The starting design is an 87-residue minibinder with four helices, set against a largely hydrophobic helical stretch of its target, a polyketide cyclase/dehydrase/lipid transport protein from Streptomycetaceae. All structures and outcomes here are a model's predictions, plausible but untested by experiment.

Target sequence: MTVVAFSLVSALTQSGVMEVLTDFSAGRPAAWPGIDADHFQVHGQGDGWAEVTEGTAAAWERARYDWEPGGDRVTITTLDSKLFGPGGGWVFQLTPQGERTLVEVQLTRTPGTLKQKLLASLLPVVGPSQLRKSFAGPLKSHP

Starting binder sequence: QSAAERARRALIRFFRTVDNPDEFVALFRRRDDDGDRDDDREFVEIWQALLGGPGGAPLSEEQQRAFLRILREIAEVLERAERRRRQ

Computed backbone of the complex, before any changes:
């Protein structure tokens, strides 16, 4: 089990960040570079939750999103994934900073194989910078 | 760029503290053959999945090659460090 934590500052308000994270409309793949339209399926959704399959042919996950409407946190639980199976996920914790939002992110991965575990040991060192870049577009974070 | 070089050196120092450095070196100490190509693809797939999630775009071919060069460089450093300890 490997845990990575980092933060970024979004130009969006807290409610704006919540909307981007929890929008499961047909437009979601266009908003998120890690989601191909061919690998996006909503299995169910309601107030404060969604279950989706999303990603790419190489790196798809089936995930459960949970949040409180109007709240300040999104939890994503990995129910299944192509390479790691079930386990792990994301936590996004939001704190308003005037018209902007501090986004604190925690990622947990559950590598199973020796190769996966060895490569996962790189995540705490190089992961934060790469992950910040990954979220910069969707979450409108600075440079 | 010097920031990228500092990150690479920090990564190499981190790997010097791993419990099983010989296993890591063995994964990357290979002659050219069909097995090397399959391993490289698997490492790239794993790395893309580790960085995955909604924001994670697939790596370009250039990024994939750079990643694989870094892994080989780490293995060489670990191998040299192991030989020095045995002398």

The binder's third helix does much of the work, laying nonpolar side chains on the target's L119, L122 and L123 and pairing acidic ones with its K115. The second helix covers the target's L114 and L118, while the loop after the third reaches target residues W32 to I35. Every substitution below is in the binder.

## Position 39, alanine

Binder D39, in the third helix, forms a salt bridge with the target's K115. Does D to A at position 39 raise binding?

It doesn't; predicted binding is flat, and D39 stays. The bridge disappears, while binder L11 and F14 gain contact with the target's L118 and L114, respectively. This bridge may be dispensable because binder E42 also pairs with that lysine.

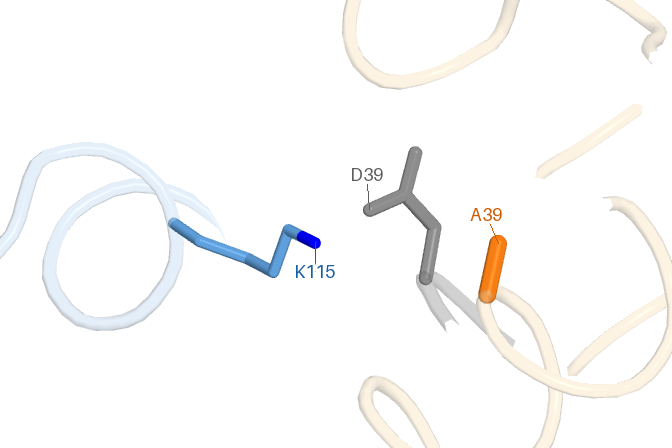
D to A at position 39 beside target K115, with the old side chain gray, the new one orange and target residues blue. These views use one predicted model apiece and draw its polar contacts as dashes; the text follows the consensus of the predictions, so the two can differ.

## Position 27, tyrosine

Consider L to Y at position 27, where the second helix rests on the target's K115 and L118. Does it raise, lower or preserve binding?

It is predicted to preserve it, and the mutant is set aside. Tyrosine keeps the contact with target K115 but loses L118, so the larger ring seems to offer no advantage.

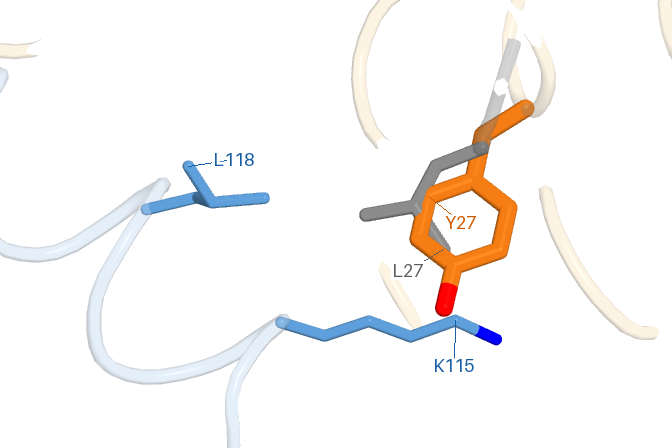
L to Y at position 27, with target K115 and L118.

## Position 47, lysine

Binder W47, in the third helix, lies against the target's L122, L123 and V126. Does W to K at position 47 leave the target bound more firmly?

No, far less firmly in the prediction, so W47 stays. The model cannot place this mutant reliably, leaving its contacts unknown. Replacing a broad ring with a charge probably leaves a hydrophobic patch without a suitable partner.

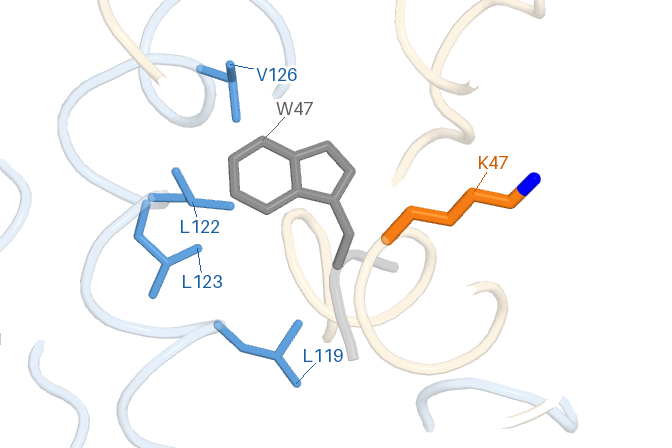
W to K at position 47, with target L119, L122, L123 and V126.

## Position 51, tyrosine

At the end of the third helix, binder L51 touches the target's L123, Q130 and L131. How does L to Y at position 51 change binding?

It erodes predicted binding and is dropped. Tyrosine keeps those neighbors, adds target G127 and hydrogen-bonds to Q130, and the backbone of binder G52 gains a hydrogen bond to target W90. These added contacts do not explain the decline.

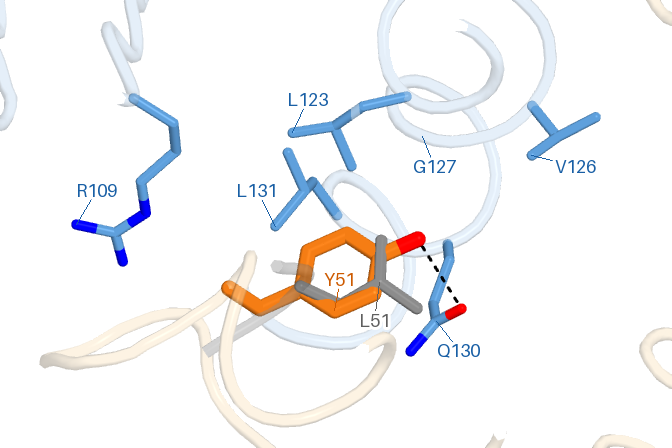
L to Y at position 51, with target R109, L123, V126, G127, Q130 and L131.

## Position 55, alanine

Binder G55, in the loop after the third helix, only grazes the target's W32, P33, G34, S134 and F135. What does G to A at position 55 mean for target engagement?

Stronger engagement is expected, and this becomes the best design so far. Alanine settles against the target's W32, S134 and F135. Its methyl group probably fills a small space beside the aromatic rings, and it may also steady the loop.

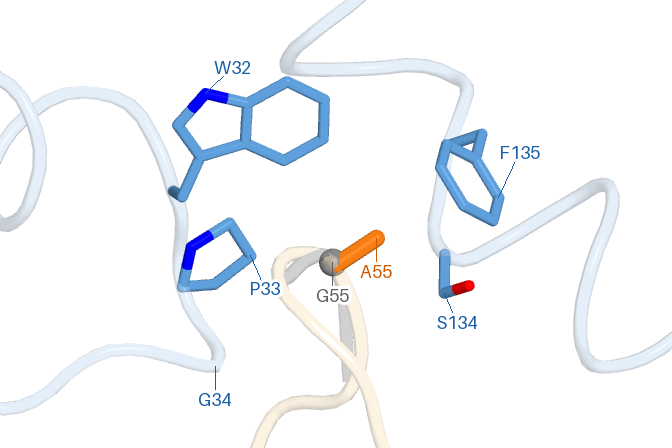
G to A at position 55, with target W32, P33, G34, S134 and F135.

## Position 43, tryptophan

Binder F43, in the third helix, leans on the target's K115 and L119. Does F to W at position 43 raise binding?

In the model it does, and W43 joins A55 in the best design so far. Tryptophan keeps those partners and reaches target L118. Binder E23 gains contact with target L114, and target L119 gains binder W47 while losing binder L71. The wider ring likely covers the target's leucines more fully.

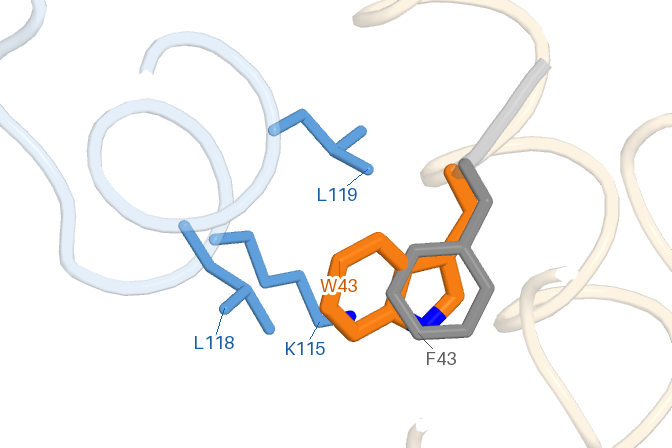
F to W at position 43, with target K115, L118 and L119.

## Position 45, alanine

Consider E to A at position 45, where the third helix just brushes the target's L83. Is binding raised, lowered or preserved?

It is preserved, by the model's estimate, and E45 stays. Alanine is equally remote from that leucine, though binder L11 picks up target L118. The position seems too peripheral for this substitution to matter.

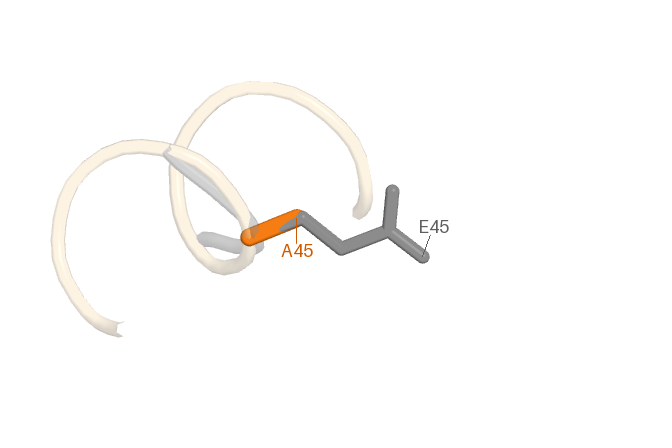
E to A at position 45, with no target residue near enough to draw.

## Position 67, arginine

From the fourth helix, binder F67 meets the target's L119. Does F to R at position 67 hold the target more firmly than the best design so far does?

No, the predicted hold is far weaker, and F67 remains. No trustworthy arrangement of the complex emerges. A charged group in these nonpolar surroundings could upset both the interface and the packing of the binder's own helices.

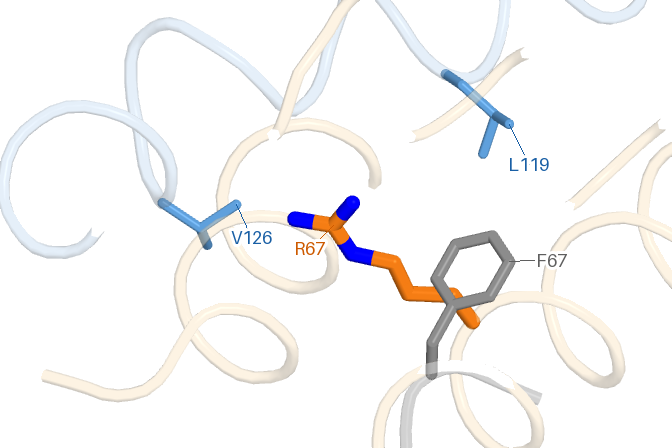
F to R at position 67, with the mutant laid onto the earlier design's pose beside target L119 and V126.

## Position 46, aspartate

Binder I46, in the third helix, sits against the target's K115, Q116 and L119. What does I to D at position 46 do to binding?

It weakens computed binding and is not kept. Aspartate forms a salt bridge with target K115 but leaves Q116 and L119, and binder D39 and E42 lose their own bridges to the lysine. Binder W47 gains a hydrogen bond to target Q130. The new acid apparently displaces existing partners while giving up hydrophobic contact.

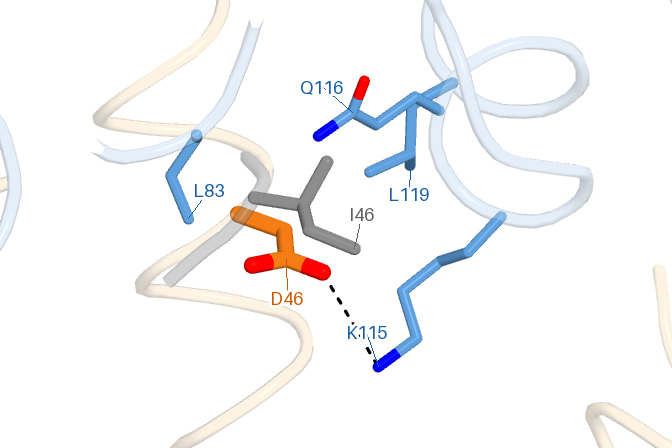
I to D at position 46, with target L83, K115, Q116 and L119.

## Position 27, tyrosine alongside W43 and A55

In the best design so far, binder L27 touches the target's L114 and K115. What follows for engagement from L to Y at position 27 in this setting?

Engagement is predicted to weaken, so L27 stays. Tyrosine now makes no lasting contact with the target. The same substitution is neutral in the starting design, which suggests that its effect depends on the residues around it.

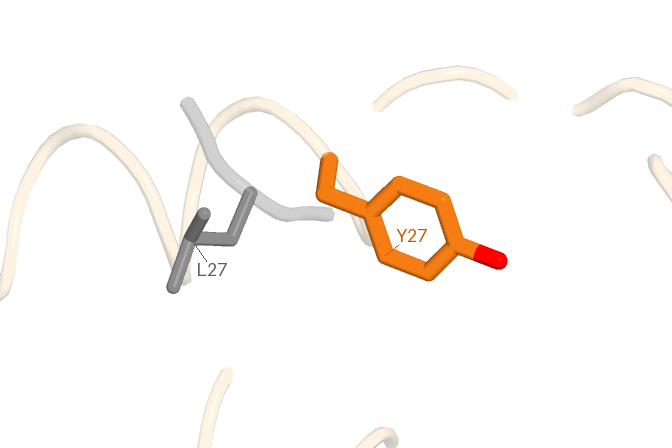
L to Y at position 27, with the old binder laid onto the new pose and no target residue near enough to draw.

## Position 28, isoleucine

Binder F28, in the second helix, rests on the target's L118. Does F to I at position 28 raise binding?

It doesn't; it lowers predicted binding, and F28 is retained. Isoleucine has no consistent target contact, and binder R6 loses target V125. Although hydrophobic, the shorter side chain probably lacks the ring's reach.

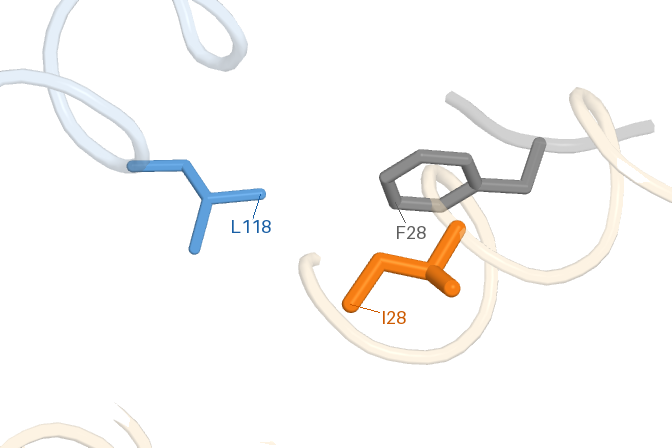
F to I at position 28, with target L118.

## Position 67, methionine

Consider F to M at position 67, which replaces the ring touching the target's L119 with a flexible nonpolar chain. Does binding rise, fall or hold?

It falls in the model, and F67 stays. Methionine makes no stable target contact, and binder G52 loses its backbone hydrogen bond to target R109, though binder L11 and F14 gain contacts. Since arginine fares worse still, both nonpolar character and the ring's shape seem to count.

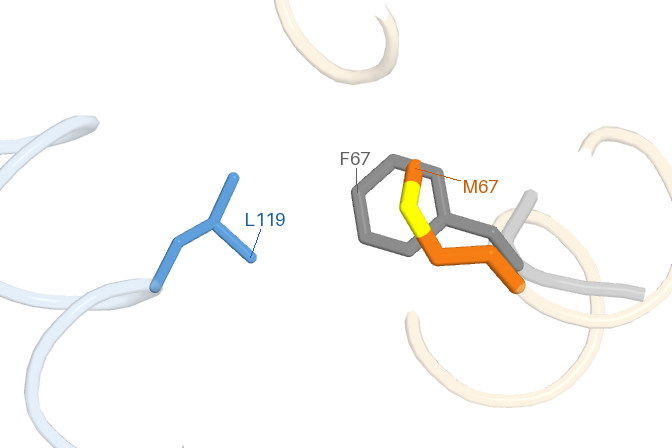
F to M at position 67, with target L119.

## Position 50, alanine

Binder L50, in the third helix, contacts the target's F84, R109, L119, A120 and L123, and its backbone hydrogen-bonds to that arginine. Is the target bound more firmly after L to A at position 50?

No, about as firmly in the prediction, and L50 stays. Alanine keeps target F84, L123 and the backbone bond, while binder L11 gains target L118. What remains may be enough, so a well-connected side chain is not necessarily essential.

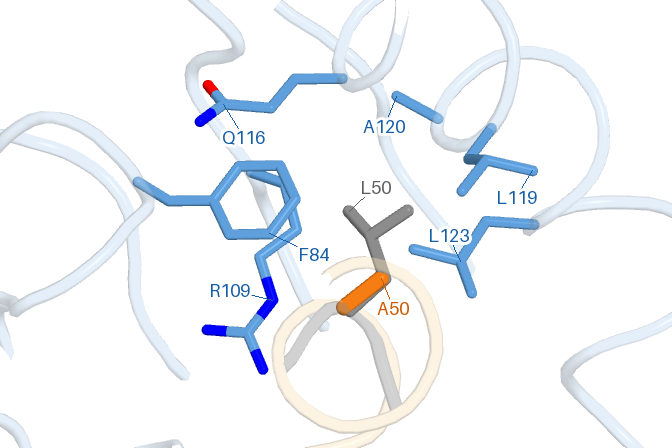
L to A at position 50, with target F84, R109, Q116, L119, A120 and L123.

## Position 46, tyrosine

Binder I46 still lies against the target's K115, Q116 and L119. How does I to Y at position 46 alter binding?

It erodes modelled binding and is discarded. Tyrosine trades target L119 for L83. Binder E42 and L50 lose some packing, and binder G52 loses its hydrogen bond to target R109. Both aspartate and tyrosine give up target L119, suggesting that isoleucine's compact nonpolar fit there matters.

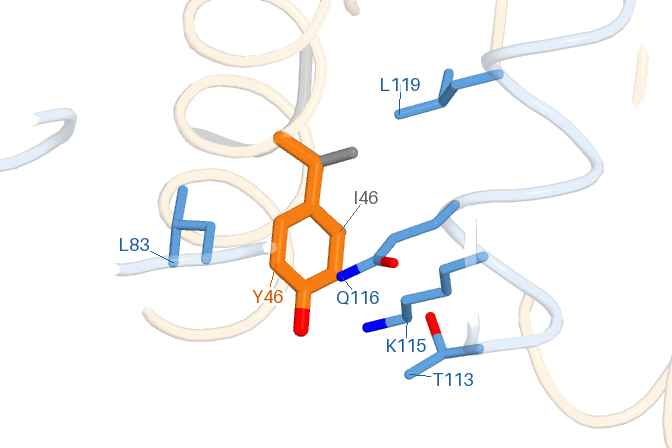
I to Y at position 46, with target L83, T113, K115, Q116 and L119.

## Position 7, lysine

Binder A7, in the first helix, scarcely reaches the target's L122. What is the consequence of A to K at position 7 for engagement?

Weaker engagement is expected, and lysine is not adopted. It finds no steady partner, and nearby contacts shuffle: binder R13 engages target S121 and V125, binder F14 shifts from target S121 to L122, and binder R6 and F24 lose contacts. A charge probably suits this nonpolar spot poorly.

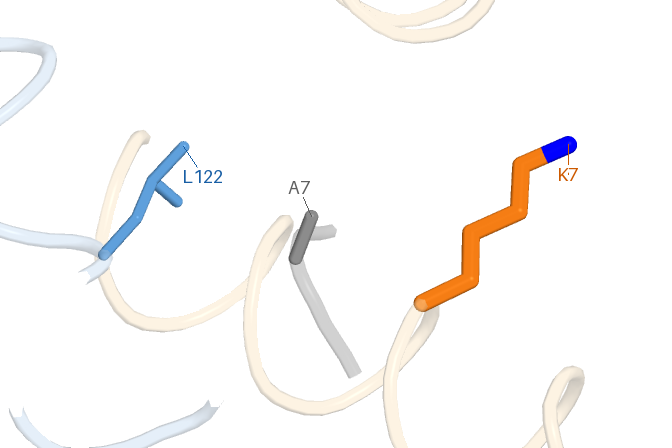
A to K at position 7, with target L122.

## Position 24, glutamine

Binder F24, in the second helix, covers the target's L114 and L118. Does F to Q at position 24 raise binding?

It doesn't; predicted binding drops, and F24 stays. Glutamine keeps no regular target contact, and binder E23 loses target L114, although binder L11 gains L118 on the target. A polar amide is likely a poor replacement for a ring lying on leucines.

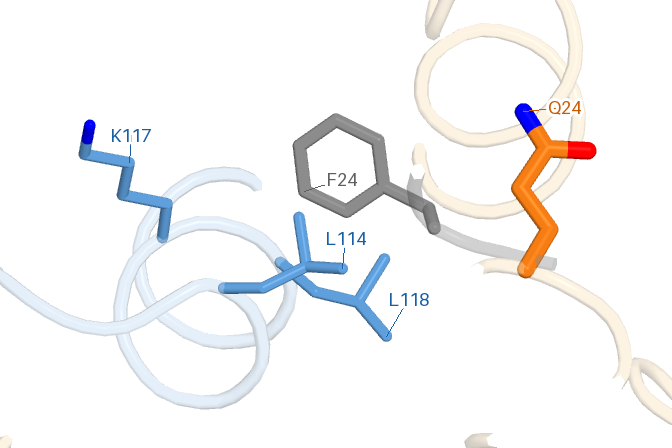
F to Q at position 24, with target L114, K117 and L118.

## Position 39, glycine

Consider D to G at position 39, which removes a side chain paired with the target's K115. Does it raise, lower or preserve binding?

It lowers computed binding, so D39 remains. As with alanine, the bridge goes and binder L11 gains target L118. Because alanine is tolerated, glycine's tendency to loosen a helix is a likelier cause than the lost bridge, though the two mutants come from different designs.

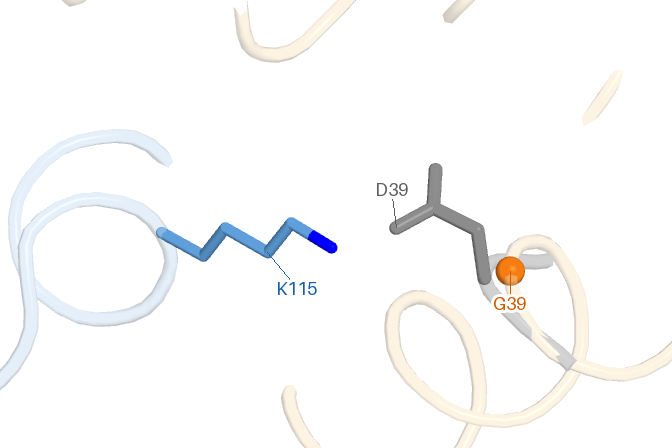
D to G at position 39, with target K115.

## Position 7, methionine

Binder A7 has only a glancing contact with the target's L122. Does A to M at position 7 leave the target bound more firmly?

Yes, more firmly according to the model, and this becomes the best design so far. Methionine lies on the target's L122 and V126, and binder L78 gains target L118, while binder W47 loses target L123. Given the result with lysine, added length seems to help when the side chain is nonpolar.

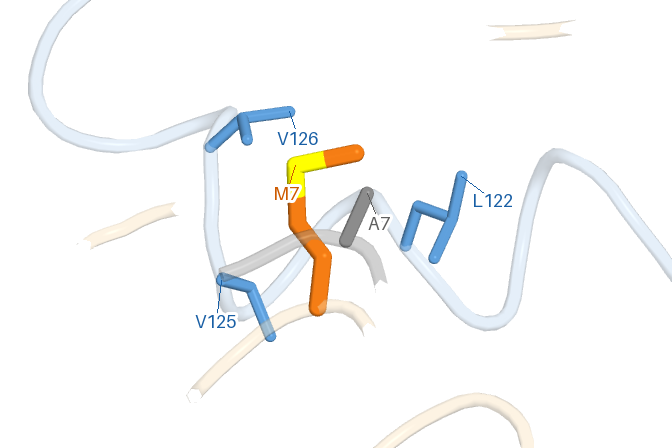
A to M at position 7, with target L122, V125 and V126.

## Position 78, phenylalanine

Binder L78, in the fourth helix, now touches the target's L118. What should L to F at position 78 do to engagement?

It is predicted to weaken it, and L78 stays. Phenylalanine touches the same leucine, and binder W47 regains target L123, so the contacts do not account for the result.

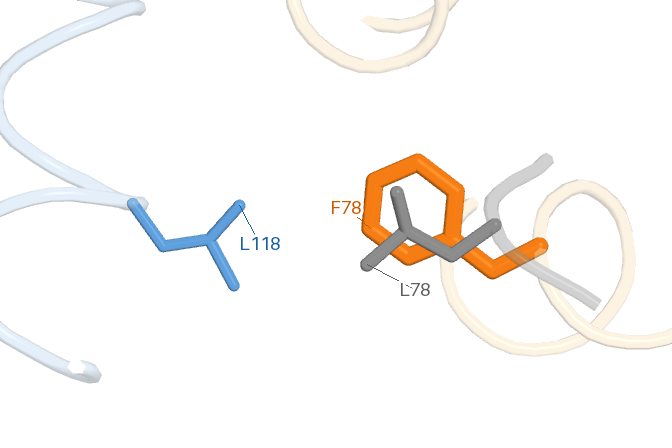
L to F at position 78, with target L118.

## The resulting design

The best design overall combines G to A at position 55, F to W at position 43 and A to M at position 7. Its predicted binding is far better than the starting design's, and its interface is modelled with confidence.

Final binder sequence: QSAAERMRRALIRFFRTVDNPDEFVALFRRRDDDGDRDDDREWVEIWQALLGGPAGAPLSEEQQRAFLRILREIAEVLERAERRRRQ

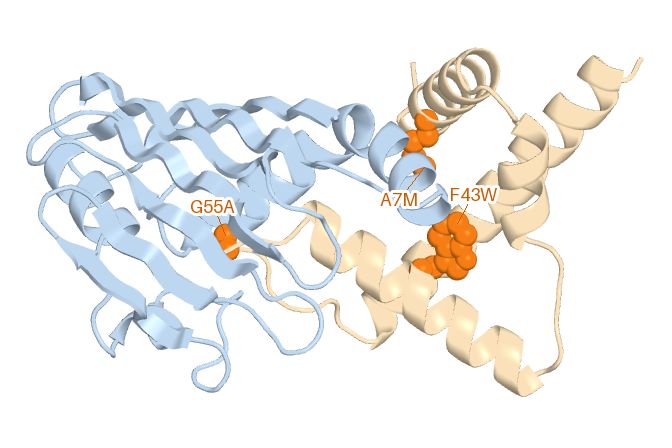
The whole final complex, with the target pale blue, the binder pale orange and the side chains that differ from the start as orange spheres.

## What does this target want from a binder?

The predictions favor close hydrophobic coverage of the target's L114, L118, L119, L122 and V126. On the binder, that means tryptophan at positions 43 and 47, phenylalanine at 24, 28 and 67, isoleucine at 46 and methionine at 7. Leucine is preferred to the aromatic rings tried at 27, 51 and 78, and alanine at 55 suits the space beside the target's W32 and F135.

Around this core, binder D39 and E42 pair with target K115, and the binder's backbone hydrogen-bonds to target R109 and G34. Positions 39, 45 and 50 each tolerate alanine, without predicted gain.

The predictions most strongly disfavor a positive charge at 47 or 67. They also argue against lysine at 7, aspartate or tyrosine at 46, glycine at 39 and losing the ring at 24, 28 or 67. The modelled gains all come from enlarging a side chain to meet nearby nonpolar surface, but extra bulk, a new hydrogen bond or a new salt bridge is no assurance of improvement.